Interviewer: The target is an archaeal dihydroneopterin aldolase, with this sequence: MAGNKITDRDNALFEAGIKLGALYHQFTGSPVNLRTASSLEQAIQESISVQPFVESISVKIDRDLLKSKLNSEFGYTELQGPMLDVKITVKYGSSRVKVAMEFDSELNYPLMKIESLE

The starting minibinder is: GVDVDAMTKEELIEYIKEILKEAEKLIKELEKRKPGKVKKIREHKKMLRRFKRKLAELIRTNAPKSVLKILNLISNVFLDIVKNQ

In silico complex, binder last:
């Protein structure tokens, strides 16, 4: 059956991609340390969760990698892509999609992968 | 906290400027209190300049309020870090 060229699933995936891309560019470079990492996770989640079509978002900052980047003199480091583990669920019309962003060290790139489609 | 959704875009810009002014004040106070912390103070000043430059860019490009809300959140995290020095 020939369908619409652009479907609710196409729009859901597009919205998920835009939101993850914006998240990456807006929040990398942010100051962070072990004390403030949880607050930064919550701030990113809150900022994204209020946008249209977002059903849920999970942001985790790798504490081991963060700890390895700190030193006592500065008290903080800058949030880097390898530290970020992000999952978003978008509902657009009749479609629900889950997309993850994980930094790929071989590509040196925040790789976005579709985890599920409904 | 403060309800940024109730602000106009222009009010949010001024709010972010106030956050950065407070951070600058605290960095100057830290410099007087702990002058031997040269690298820490330099790094805080560097980050403050980055935030000021980013805000100026967003104003110049007429960025939508949604982008400014993100800068507001990051700026508040930065202010918190500086406060706890």
């Amino acid at each position: 059956m020939a369908g619409n060229k652009i479907t609710d699933r196409d729009n859901a995936l597009f919205e998920a991609g835009i939101k993850l891309g914006a998240l990456y560019h807006q929040f990398t470079g942010s100051p962070v340390n072990l004390r403030t990492a949880s607050s930064l996770e919550q701030a990113i989640q809150e900022s994204i969760s209020v946008q249209p079509f977002v059903e849920s978002i999970s942001v985790k900052i790798d504490r081991d990698l963060l700890k390895s980047k700190l030193n006592s003199e500065f008290g903080y480091t800058e949030l880097q892509g390898p530290m970020l583990d992000v999952k978003i669920t978008v509902k657009y019309g009749s479609s629900r999609v889950k997309v993850a962003m994980e930094f790929d060290s071989e590509l040196n790139y925040p790789l976005m992968k579709i985890e599920s489609l409904e | 906290g403060v309800d940024v959704d109730a602000m106009t875009k222009e009010e949010l810009i001024e709010y972010i400027k106030e956050i950065l002014k407070e951070a600058e004040k605290l960095i100057k106070e830290l410099e007087k209190r702990k002058p031997g912390k040269v690298k820490k103070i330099r790094e805080h000043k560097k980050m403050l300049r980055r935030f000021k430059r980013k805000l100026a860019e967003l104003i110049r490009t007429n960025a939508p309020k949604s982008v400014l809300k993100i800068l507001n959140l990051i700026s508040n995290v930065f202010l918190d870090i500086v406060k706890n020095q």

All the complexes here are modelled, and the binding outcomes are predictions drawn from them rather than measurements.

What does the binder swap E43M do to complex formation?

Designer: Complex formation is predicted to be favoured, and this becomes the baseline. The starting binder cannot be placed reliably on the target, whereas M43, on the binder's second helix, rests against target F74, Y76 and E78. Methionine probably suits those aromatic rings, and it removes a negative charge beside the target's glutamate.

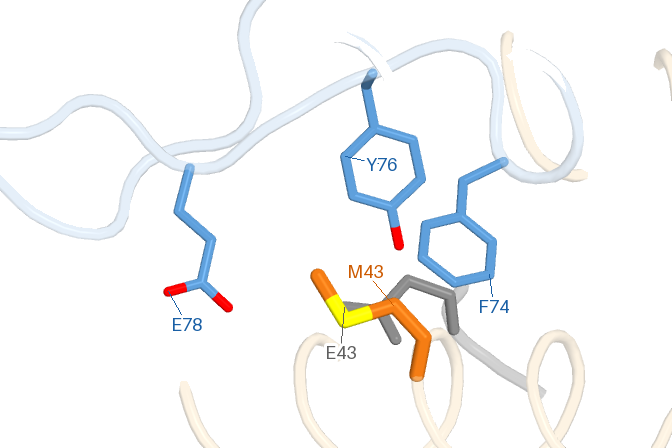
E43M is shown with target F74, Y76 and E78, with the old side chain gray, the new one orange and target residues blue. Each close-up shows one of several predicted models, with close polar atoms joined by dashes; the discussion ignores those that don't recur across predictions.

Interviewer: Does K39R weaken the interaction?

Designer: No, the predicted interaction is essentially unaffected, so the baseline keeps K39. That second-helix lysine only grazes target F74. Arginine forms a salt bridge with target E73, while binder R50 loses contact with target G29. The new charge pair brings no evident net gain.

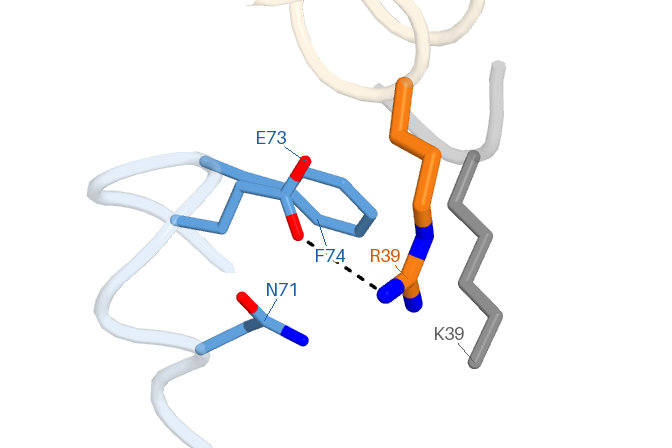
K39R is shown with target N71, E73 and F74.

Interviewer: I'm worried I70V might wreck binding. Should I be?

Designer: No, it is expected to enhance binding, and V70 joins the baseline. On the binder's third helix, isoleucine lies against target F27, A43 and S47. Valine keeps F27 and A43 and meets target I44 in place of S47. Elsewhere, binder K39 settles onto target F74, and binder R50 leaves target G29. A smaller nonpolar side chain may fit better against the target helix.

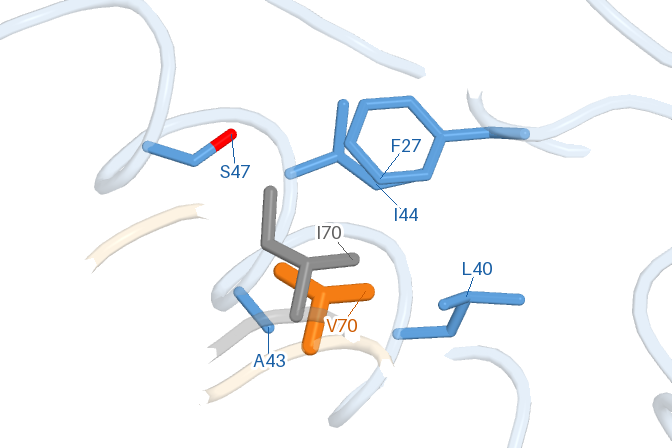
I70V is shown with target F27, L40, A43, I44 and S47.

Interviewer: Tell me what L73V does to the interaction.

Designer: Nothing notable; the modelled interaction holds, and L73 stays. This third-helix leucine brushes target S39, L40 and A43, while valine sits more firmly on A43. Either nonpolar side chain seems adequate here.

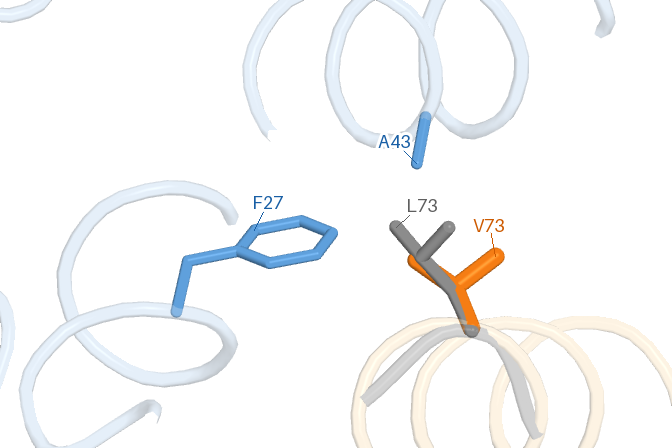
L73V is shown with target F27 and A43, with the old binder laid onto the new pose.

Interviewer: What is the prediction for V70S/I74F?

Designer: Complex formation is predicted to be disfavoured, so neither third-helix swap is kept. Serine retains target F27 but gives up A43 and I44. At binder position 74, phenylalanine keeps isoleucine's contact with target S30 and adds F27 and L40. A hydroxyl in a nonpolar patch could be costly, or the larger ring could crowd the interface; this step cannot separate the two.

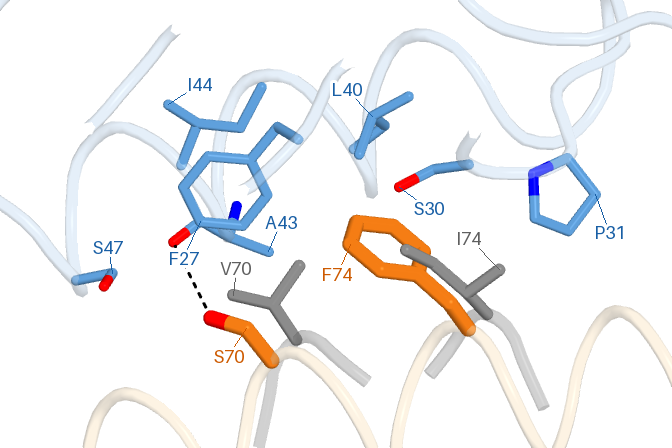
V70S/I74F is shown with target F27, S30, L40, A43 and I44.

Interviewer: Does R50L weaken the interaction?

Designer: Yes, it weakens the predicted interaction, and R50 remains. From the binder's second helix, arginine makes a salt bridge with target E78. Leucine still touches that glutamate but cannot complement its charge, which probably explains the loss.

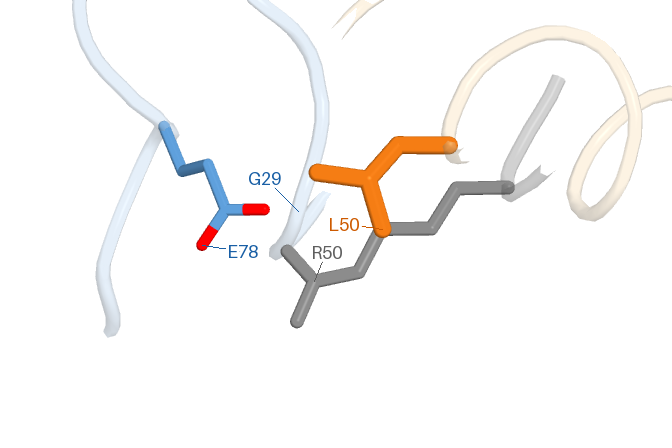
R50L is shown with target G29 and E78.

Interviewer: Should I worry about I81W?

Designer: Yes, binding is predicted to worsen, so the swap is dropped. Binder I81, on the third helix, leans on target Y76, and tryptophan reaches target P31 as well. However, binder H44 loses its hydrogen bond and packing with Y76, and binder M47 loses target E78. The bulky ring seems to gain its contact at its neighbours' expense.

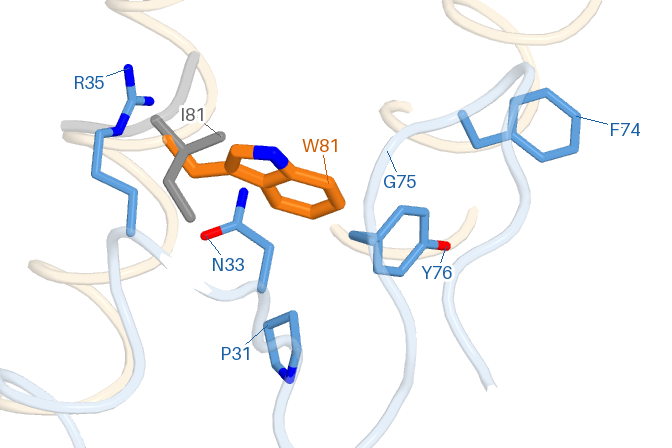
I81W is shown with target P31, F74, G75 and Y76, with the old binder laid onto the new pose.

Interviewer: Say what M43E/M47L/R50K/S66A does to the interaction.

Designer: It loosens the predicted interaction greatly, and the baseline stands. Beforehand, on the binder's second helix, M43 contacts target F74 and Y76, M47 contacts target P31 and E78, and R50 pairs with that same glutamate. On the third helix, S66 nestles against target S47 and hydrogen bonds to its backbone. Afterwards there is no trustworthy arrangement to inspect. Restoring glutamate at 43 is a plausible contributor, given the first step, but the other swaps may share the blame.

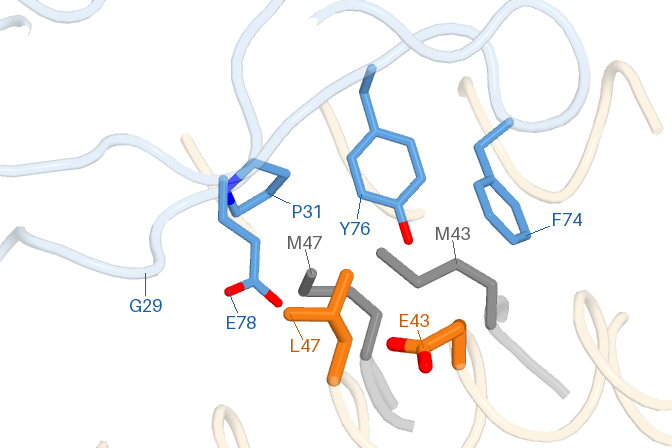
M43E/M47L is shown with target G29, P31, F74, Y76 and E78.

Interviewer: How does K39E affect complex formation?

Designer: It is predicted to leave complex formation unaffected, and it is not carried forward. The binder's lysine lies against target F74, while glutamate only skims it. With arginine also making little difference, charge at this position appears unimportant.

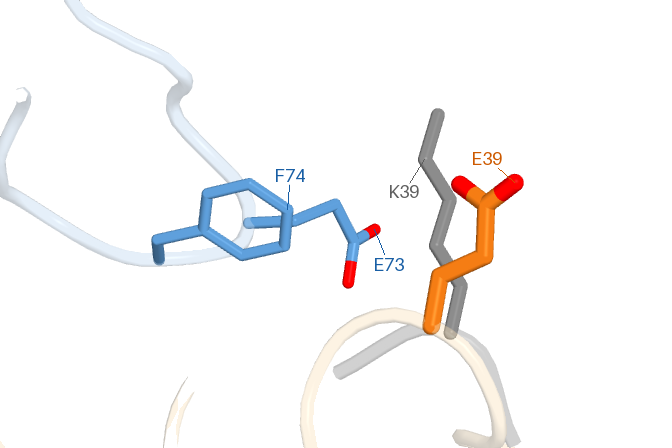
K39E is shown with target E73 and F74.

Interviewer: Is the interaction any weaker with V67T?

Designer: No, it is computed to be much the same, so V67 stays. Valine and threonine have similar shapes, and from this spot on the third helix both make only glancing contact with target Q26. The added hydroxyl finds no evident partner on the target.

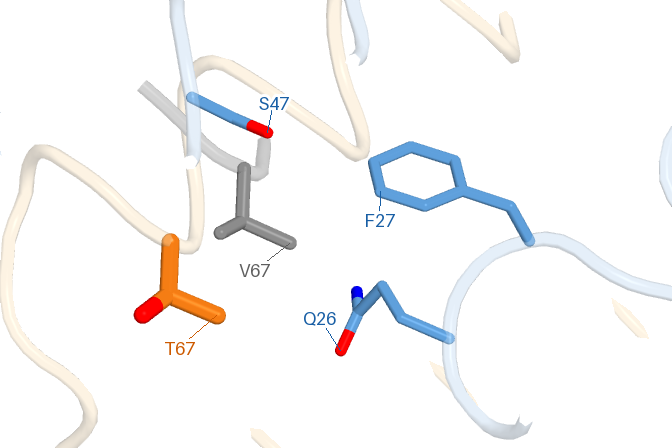
V67T is shown with target Q26, F27 and S47.

Interviewer: Could M43I harm binding?

Designer: Yes, binding is expected to suffer, and the baseline keeps methionine. Both side chains rest on target F74 and Y76, so the contacts don't explain the difference. Perhaps a flexible, unbranched chain adapts to those rings better than branched isoleucine does.

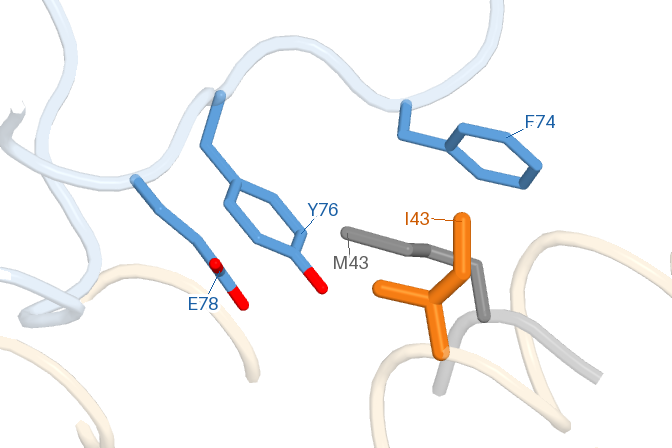
M43I is shown with target F74, Y76 and E78.

Interviewer: What does K39V/K54H/V67L/V70N do to the interaction?

Designer: It loosens the modelled interaction, and none of it is kept. On the second helix, valine at 39 preserves the contact with target F74, while histidine at 54 loses lysine's faint contact with target H25 and Q26. On the third, leucine at 67 grazes target Q26 just as valine does. Asparagine at 70 keeps target F27 but trades packing on A43 and I44 for hydrogen bonds to target Q26 and S47. Like the serine variant, this hints that binder position 70 prefers to be nonpolar, though neither step isolates it.

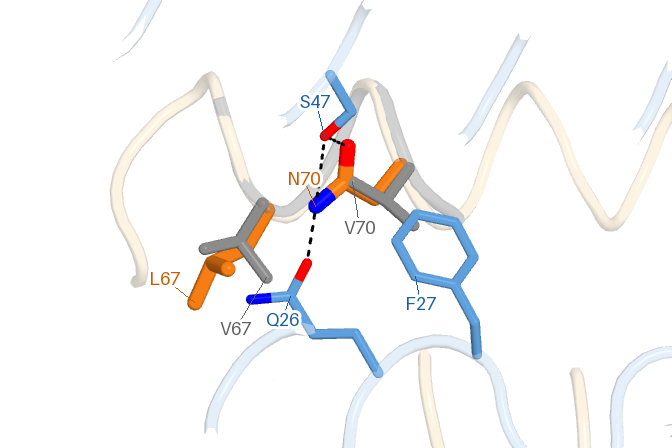
V67L/V70N is shown with target Q26, F27 and S47, with the old binder laid onto the new pose.

Interviewer: Predict the outcome of K40L/H44I/K54Y/S66T.

Designer: Complex formation is predicted to be strongly disfavoured, so the baseline is unchanged. There, binder K40 on the second helix touches target E73, binder H44 packs and hydrogen bonds with target Y76, binder K54 brushes target H25 and Q26, and binder S66 bonds to the backbone of target S47. The variant has no dependable placement. Isoleucine cannot make histidine's hydrogen bond, which is one possible cause among these swaps.

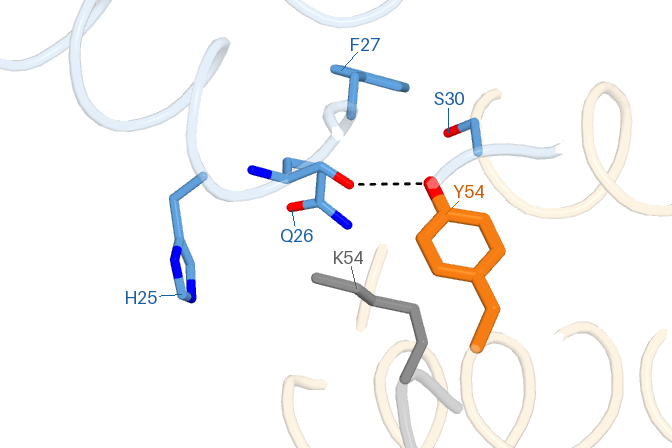
K54Y is shown with target H25, Q26, F27 and S30.

Interviewer: Does K40L alone weaken the interaction?

Designer: No, the predicted interaction hardly changes, and K40 stays. Leucine keeps target E73 and adds F74, which binder K39 releases. Binder R50 gains target G29, and binder Q85 hydrogen bonds to the backbone of target F74. The preceding loss therefore probably involves the other swaps, alone or in combination.

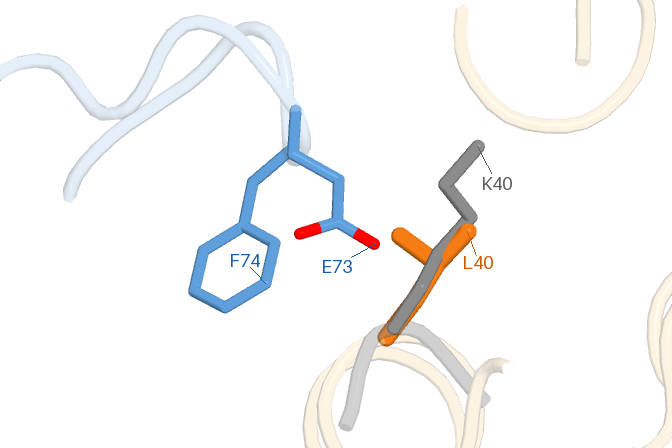
K40L is shown with target E73 and F74.

Interviewer: Should I be concerned about F51L/V70A?

Designer: No, predicted binding improves greatly, and both swaps enter the baseline. On the second helix, F51 presses against target P31, which leucine scarcely reaches. Alanine at 70 keeps target F27 and A43 but lets go of I44. Meanwhile, binder R50 gains target G29, and binder K54 hydrogen bonds to the backbone of target T28. Smaller side chains may let the helices seat better, although neither swap can take the credit alone.

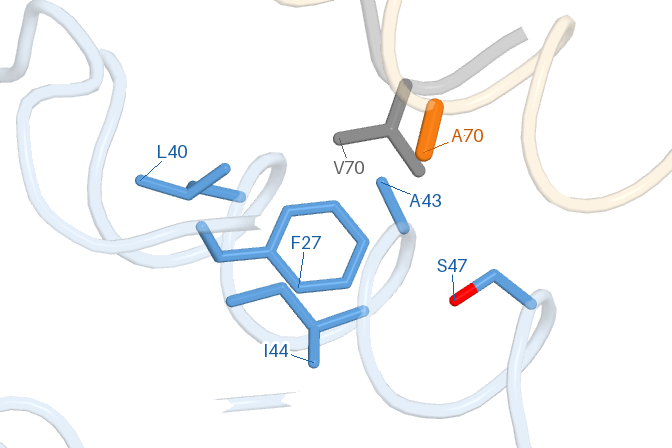
V70A is shown with target F27, L40, A43, I44 and S47.

Interviewer: Say what M43R/L58Y/V67D/I81A does to the interaction.

Designer: It tightens the predicted interaction, and the whole set is carried forward. Methionine at 43 touches target F74, Y76 and E78; arginine keeps F74, leaves Y76 and forms a salt bridge with E78. At 58, on the second helix, tyrosine turns leucine's faint contact with target Q26 into a hydrogen bond. Aspartate at 67 replaces valine's packing on Q26 with hydrogen bonds to target Q26 and S47. Alanine at 81 keeps target Y76 and adds G75.

Elsewhere, binder H44 gains target F74, and binder S66 gains target E46 and V50. Binder K39, K40 and K46 lose their respective contacts with target F74, E73 and E78, the last a salt bridge. Better polar pairing may outweigh those losses, but the individual contributions are unresolved.

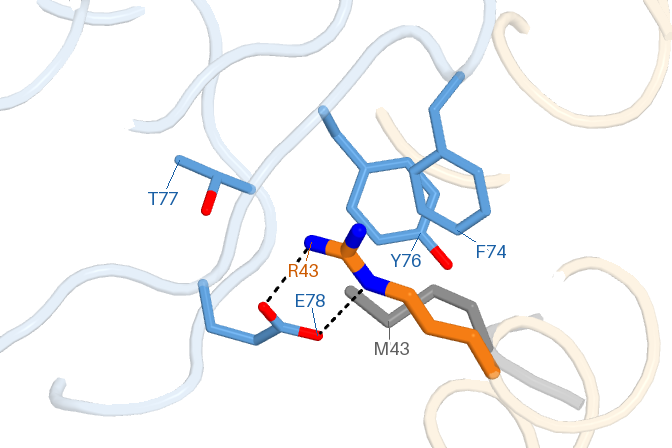
M43R is shown with target F74, Y76, T77 and E78.

Interviewer: What does M47N do to complex formation?

Designer: It is predicted to leave it about the same, so M47 stays. This second-helix methionine lies against target P31, Y76 and E78. Asparagine loses P31 but still touches the other two and hydrogen bonds to both. Binder K37 also gains a salt bridge to target E73, and binder K40 touches that residue again. The new contacts may simply offset the lost packing.

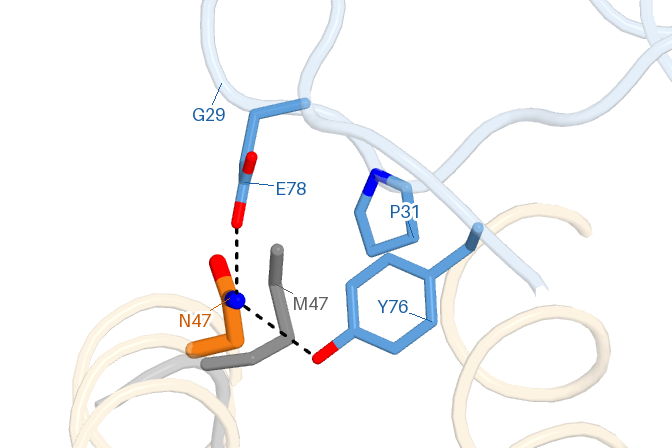
M47N is shown with target G29, P31, Y76 and E78.

Interviewer: Which design comes out best overall?

Designer: The one carrying E43R/F51L/L58Y/V67D/I70A/I81A relative to the start. It is predicted to bind far better than the starting binder, and its interface is modelled with confidence.

Its sequence is: GVDVDAMTKEELIEYIKEILKEAEKLIKELEKRKPGKVKKIRRHKKMLRRLKRKLAEYIRTNAPKSDLKALNLISNVFLDAVKNQ

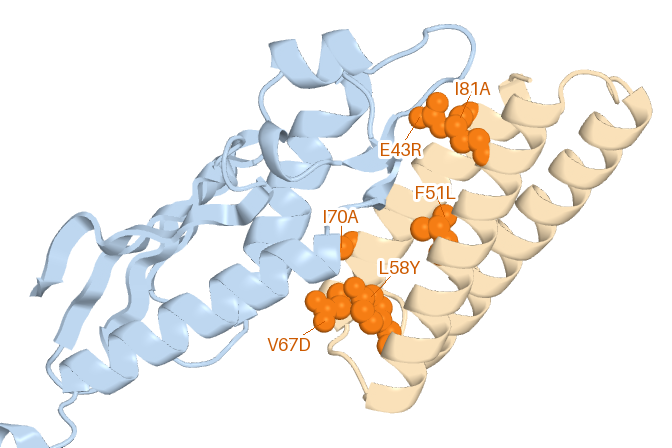
The whole final complex is shown with the target pale blue, the binder pale orange and the side chains that differ from the start as orange spheres.

Interviewer: So what does this target want from a binder?

Designer: The predictions favour an interface carried by the binder's second and third helices. Around target F74, Y76 and E78, they favour a long, flexible side chain at binder position 43, methionine or arginine, over glutamate or isoleucine. Binder H44 supplies a hydrogen bond to target Y76, position 47 accepts methionine or asparagine, and arginine is preferred to leucine at 50.

Against target F27, they favour a small nonpolar residue at binder position 70: valine beats isoleucine, and alanine does better still when paired with L51. Binder L73, I74, V77, F78 and A81 extend the nonpolar face. Around it, the best design places hydrogen-bonding side chains, with binder K54, Y58 and D67 engaging target Q26 and binder Q85 reaching the backbone of target E73 and F74. Binder S66 sits against target E46, which also pairs with binder K69. These polar residues are not tested singly, so their separate value is uncertain.

The predictions argue against tryptophan at binder position 81 and, more tentatively, against polar residues at 70, while 39 and 40 tolerate change. They seem to favour side chains that leave their neighbours room to fit, since an added contact alone often brings no predicted gain.